# Swapping residues in a minibinder against a pyridoxamine 5'-phosphate oxidase domain protein

The target is a pyridoxamine 5'-phosphate oxidase N-terminal domain-containing protein from Actinomycetes.

Target sequence: MSVPTEIARARYATVTTYRRDGRPVPTPVGLVADGDELFVLTQRDSGKVKRIRNNAEVTVTPCDMSGRIAVGAPTVPGRARLLDRAETARVRRLMSRRYPISRLVFGFDLLFGRRDRRVGIAIAL

Starting minibinder: MEPKIVVTIVKALGREYILVTTTKGASPGAIALFFFFVEEVYKAKSLEELEKVVDQFKEAVAFYGGPPPPILQDLINLLDKIVEEFRAEQ

All structures and binding outcomes here are computed, and none has been measured.

## F63Y

The F63Y swap, in the binder's second helix, gives a poorer predicted binder than the start. Phe63 nestles among the target's Met95, Tyr99, Ile101, Ser102 and Val105, and makes a backbone hydrogen bond to its Arg118. The variant cannot be placed reliably, but tyrosine's hydroxyl may be costly to bury in such nonpolar surroundings. The start remains the incumbent, the best design so far.

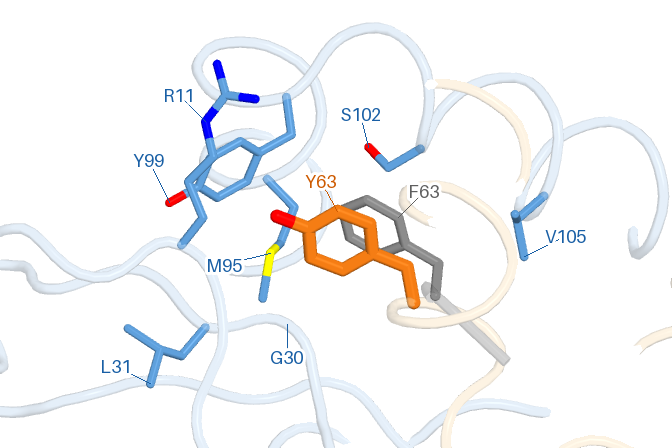
F63Y, with the old side chain in gray, the new one in orange, and target residues including Met95, Tyr99 and Ser102 in blue. Only one of the repeated predictions is pictured each time, with dashes for its possible hydrogen bonds; the description keeps to bonds found in a majority of the models.

## A60F

With A60F, also in the second helix, the design is a poorer predicted binder. Ala60 only grazes the target's Ile101 and Val105. The variant's pose is uncertain, though the gap may simply be too narrow for a ring.

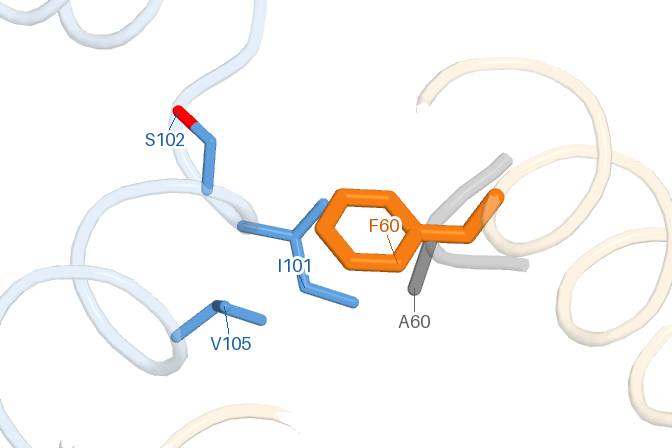
A60F beside the target's Ile101, Ser102 and Val105.

## L33A

Shortening a first-helix side chain through L33A makes a poorer predicted binder. Leu33 rests against Leu104 and Phe108 on a target helix. No dependable structure emerges for the variant, but alanine probably leaves that greasy surface less well covered.

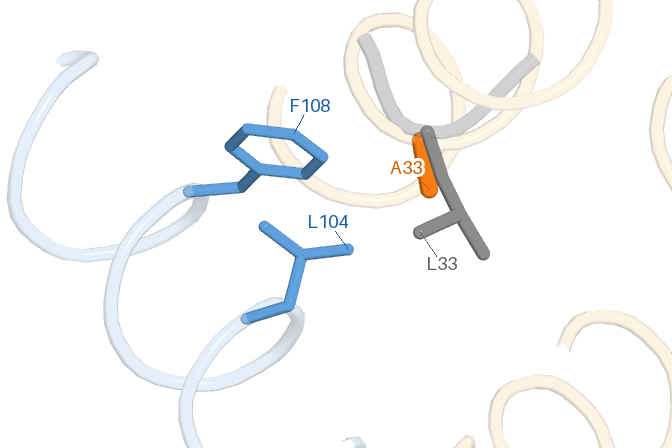
L33A with the target's Leu104 and Phe108.

## E59D

The E59D variant is a poorer predicted binder than the incumbent. Glu59, in the second helix, forms a salt bridge with the target's Arg11 and leans on its Ile101. Aspartate keeps the charge but is one carbon shorter, so reach may be the problem, although its placement is unresolved.

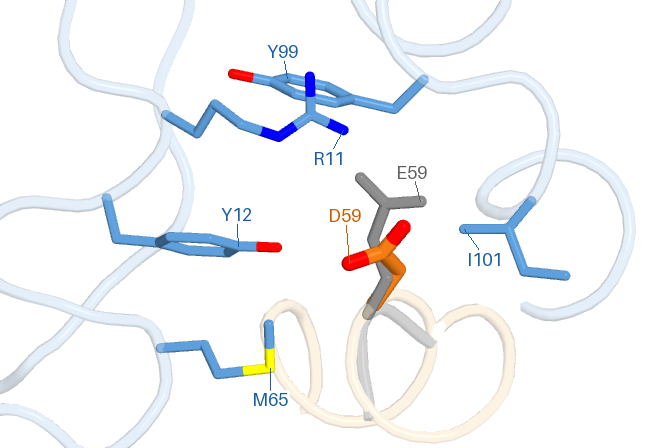
E59D laid onto the earlier design's pose, near the target's Arg11, Tyr12 and Ile101.

## E59P, F63Q and Y64G

Together, E59P, F63Q and Y64G yield a poorer predicted binder, so the start is retained. These second-helix swaps remove the charge facing the target's Arg11, the ring beside its Tyr99 and the ring touching its Val105. Proline and glycine also tend to destabilize helices. The new contacts are unclear, and no single swap can be blamed.

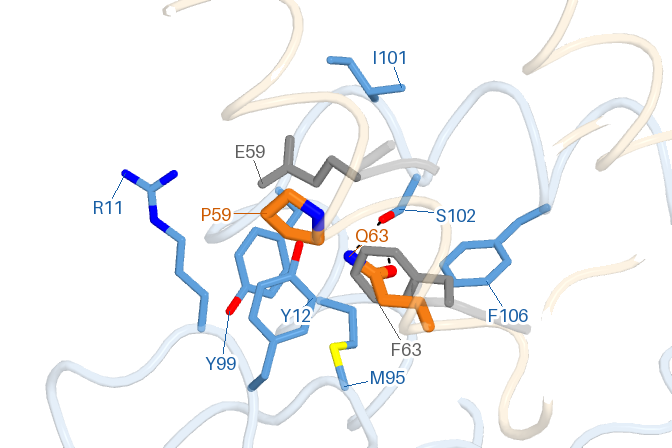
F63Q and E59P among target residues including Arg11, Tyr99 and Ile101.

## G29T

G29T, in the first helix, produces a far better predicted binder and becomes the incumbent. Gly29 hardly reaches the target's Phe108, Asp109 and Phe112, whereas Thr29 lies against Phe108 and hydrogen-bonds to Asp109. The binder's Pro28 also gains contact with the target's Arg114. Threonine offers both a methyl and a hydroxyl, which plausibly suits a spot where an aromatic ring adjoins an acid.

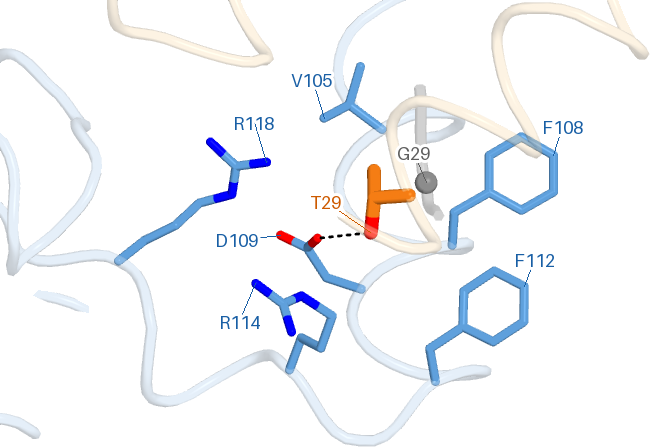
G29T facing the target's Phe108, Asp109 and Phe112.

## F63M

As a predicted binder, the F63M variant is about level with the incumbent and is not kept. Met63 retains the target's Tyr99 and Ser102 and adds its Tyr12, but gives up Gly30, Met95, Ile101 and the backbone bond to Arg118. The binder's Ser27 also loses touch with the target's Arg114. A flexible nonpolar chain can apparently stand in for the ring.

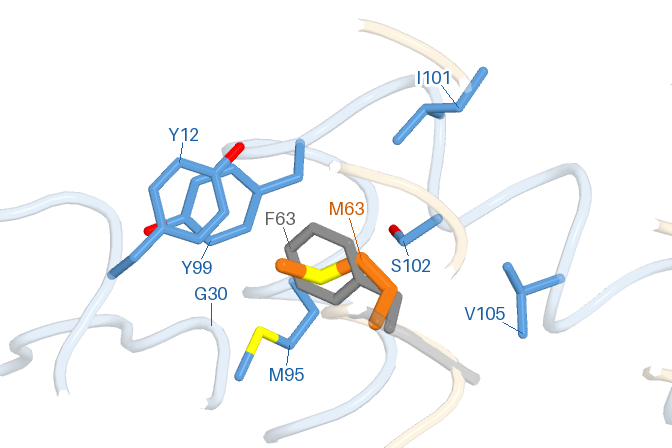
F63M with target residues including Tyr12, Tyr99 and Ser102.

## P28E

P28E leaves predicted binding essentially unchanged, and the incumbent stays. Early in the first helix, Pro28 touches the target's Phe112 and Arg114. Glu28 still meets Phe112 and forms a salt bridge with Arg114. The cost of drawing water away from the charges may cancel their attraction.

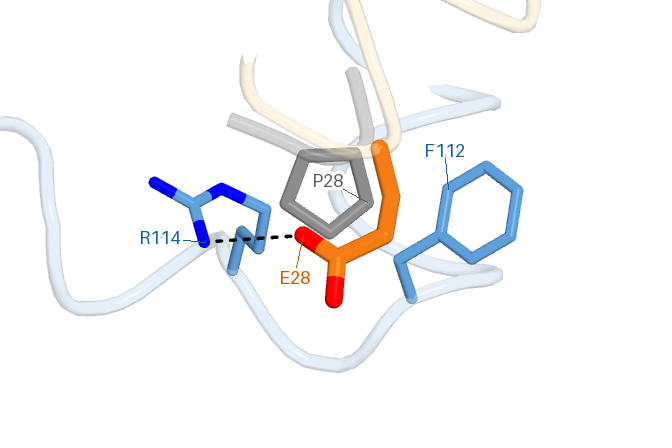
P28E next to the target's Phe112 and Arg114.

## F36Y

Neither a better nor a poorer predicted binder results from F36Y, so Phe36 stays in the first helix. Either ring lies against the target's Leu104 and Phe108, suggesting that the ring does the work and the hydroxyl is merely tolerated.

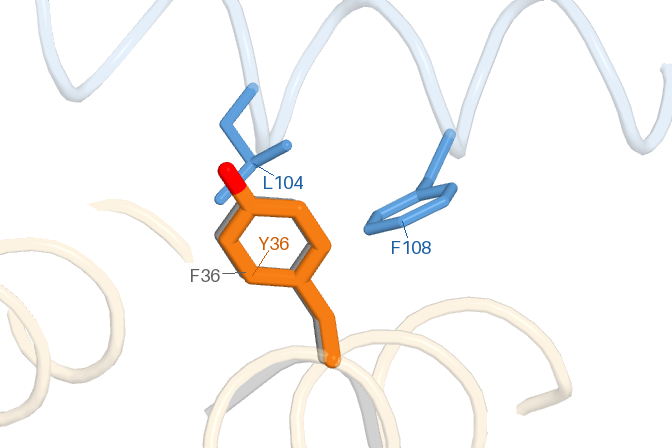
F36Y against the target's Leu104 and Phe108.

## A62I

The A62I variant is a far better predicted binder. From the second helix, Ala62 reaches only the target's Tyr12, while Ile62 extends to its Val29 and Met65 as well. The branched side chain likely fills nonpolar space that alanine leaves empty. The incumbent now carries G29T and A62I.

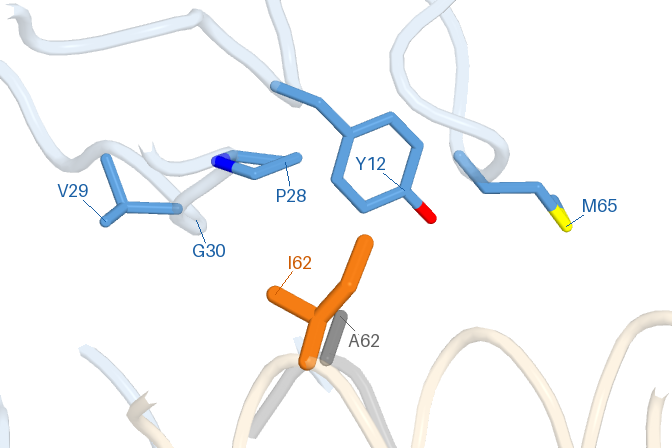
A62I among target residues including Tyr12, Val29 and Met65.

## L33W, D55F and F63Q

Combining L33W, D55F and F63Q makes a far poorer predicted binder. Trp33 keeps the target's Val105 and Phe108 but loses its Leu104. Phe55, in the second helix, meets the target's Met65 as Asp55 does. Gln63 retains only the target's Gly30 and Tyr99, dropping Met95, Ser102 and the bond to Arg118.

The effects spread along the binder: Thr29 loses the target's Phe108 and Asp109, and Ile62 trades the target's Val29 for its Pro28. New contacts from the binder's Tyr64 to the target's Leu41 and Ser102 evidently do not compensate. The swaps cannot be judged separately, and none is kept.

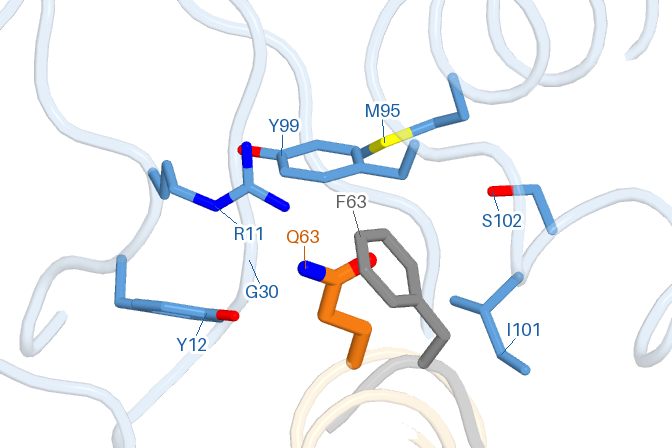
F63Q near the target's Gly30, Met95, Tyr99 and Ser102.

## F63G

Removing the side chain with F63G leaves a poorer predicted binder than the incumbent. The backbone bond to the target's Arg118 survives, but packing with its Gly30, Met95, Tyr99 and Ser102 disappears. Although the binder's Gln56 and Ala60 now touch the target's Ile101, the vacated pocket seems to need filling.

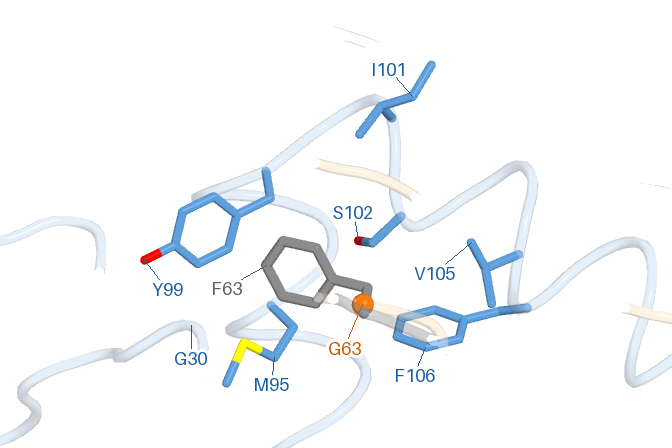
F63G with target residues including Gly30, Met95 and Tyr99.

## P28E alongside Ile62

Made on the incumbent that carries Ile62, P28E gives a comparable predicted binder and is set aside. Glu28 again keeps contact with the target's Phe112 and replaces proline's touch on Arg114 with a salt bridge. An attractive-looking contact need not bring a net gain.

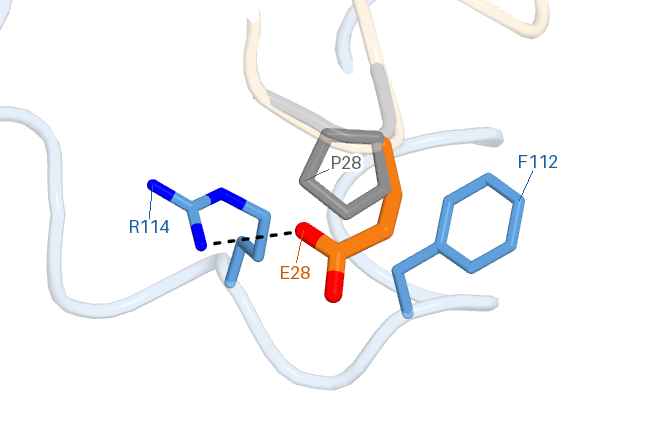
P28E shown with the target's Phe112 and Arg114.

## A32I

A poorer predicted binder comes from A32I, in the first helix. Both Ala32 and Ile32 touch the target's Phe108 and Phe112, so the contacts do not explain the result. Alanine may already fill the available room, and it stays.

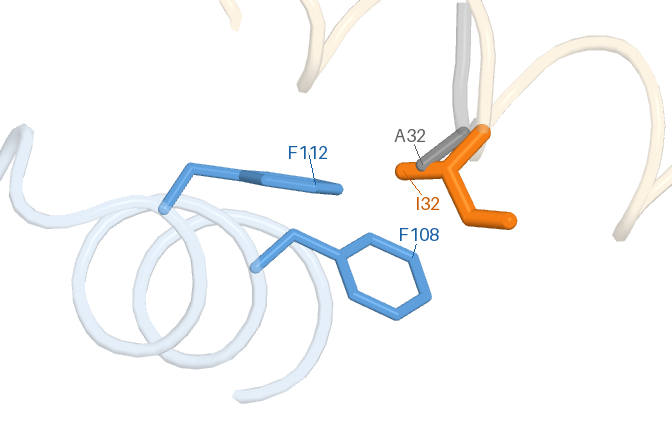
A32I beside the target's Phe108 and Phe112.

## L33F, F37V and A60M

The variant bearing L33F, F37V and A60M is a far poorer predicted binder and is dropped. Phe33 loses leucine's contact with the target's Leu104. Phe37, in the first helix, also touches Leu104, but Val37 finds no lasting partner. Met60 reaches the target's Ile101, Leu104 and Val105, yet the binder's Pro28 parts from the target's Arg114, and Thr29 from Phe108 and Asp109.

Both variants with an aromatic residue at binder position 33 lose these Thr29 contacts. Bulk there may displace the first helix, though neither variant isolates that effect.

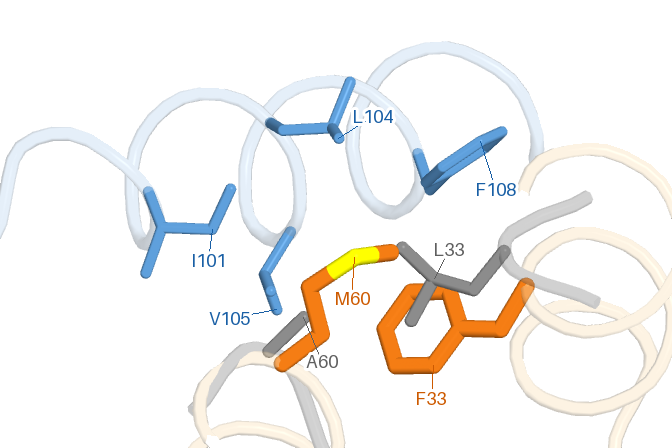
L33F and A60M with the target's Ile101, Leu104, Val105 and Phe108.

## S27D, P28E and F63M

S27D, P28E and F63M together make a better predicted binder, and all three pass into the incumbent. In the binder loop before the first helix, Ser27 simply touches the target's Arg114, while Asp27 forms salt bridges with Arg114 and Arg117. Glu28 also pairs with Arg114 and stays against the target's Phe112. Met63 keeps only the target's Tyr99 and Ser102, while the binder's Glu59 gains Tyr99 and its Ala60 gains the target's Ile101.

P28E and F63M each change little alone, which hints at Asp27 or at cooperation between the acids. S27D is never tested by itself, however, so the credit belongs to the combination.

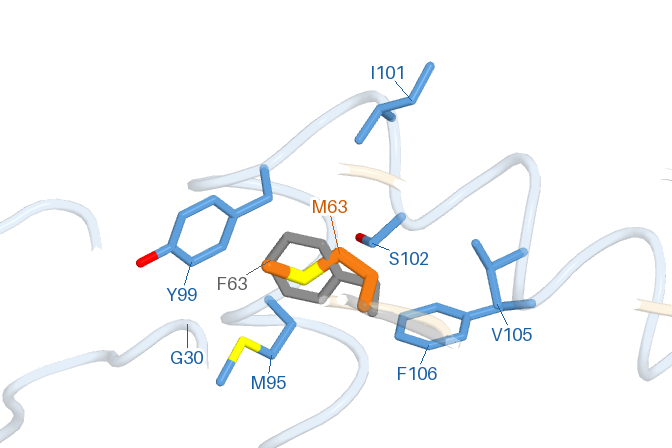
F63M amid target residues including Met95, Tyr99 and Ser102.

## The design with S27D, P28E, G29T, A62I and F63M

This incumbent is the best overall and a far better predicted binder than the start, with a confidently modelled interface.

Final sequence: MEPKIVVTIVKALGREYILVTTTKGADETAIALFFFFVEEVYKAKSLEELEKVVDQFKEAVIMYGGPPPPILQDLINLLDKIVEEFRAEQ

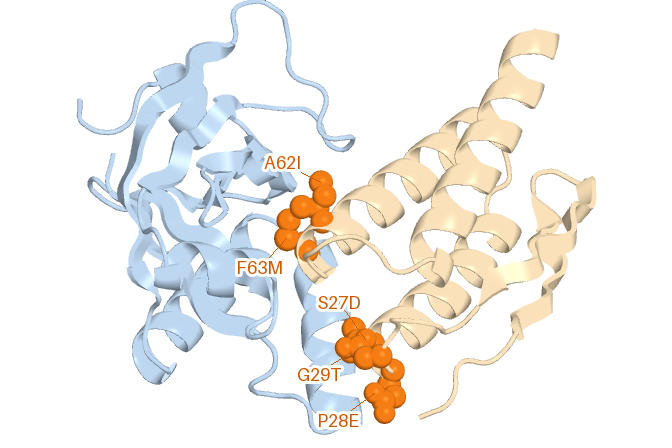
The whole final complex, with the target pale blue, the binder pale orange and the side chains that differ from the start as orange spheres.

## What this target wants from a binder

The predictions favor nonpolar cover for the target helix bearing Leu104, Phe108 and Phe112. The binder supplies it through a small Ala32, a medium-sized Leu33, and rings at 36 and 37, with tyrosine tolerated at 36. The clearest gains come from threonine at binder position 29, which meets both Phe108 and Asp109 of the target, and isoleucine at 62, which reaches the target's Tyr12, Val29 and Met65.

Binder position 63 does best with phenylalanine or methionine. Glutamate is preferred to aspartate at 59, opposite the target's Arg11. Acids at 27 and 28, facing the target's Arg114 and Arg117, are favored in combination with Met63.

The predictions disfavor tyrosine or glycine at 63, alanine at 33, isoleucine at 32 and phenylalanine at 60. Aromatics at 33, valine at 37, glutamine at 63, proline at 59 and glycine at 64 are also suspect, though they appear only in combined swaps.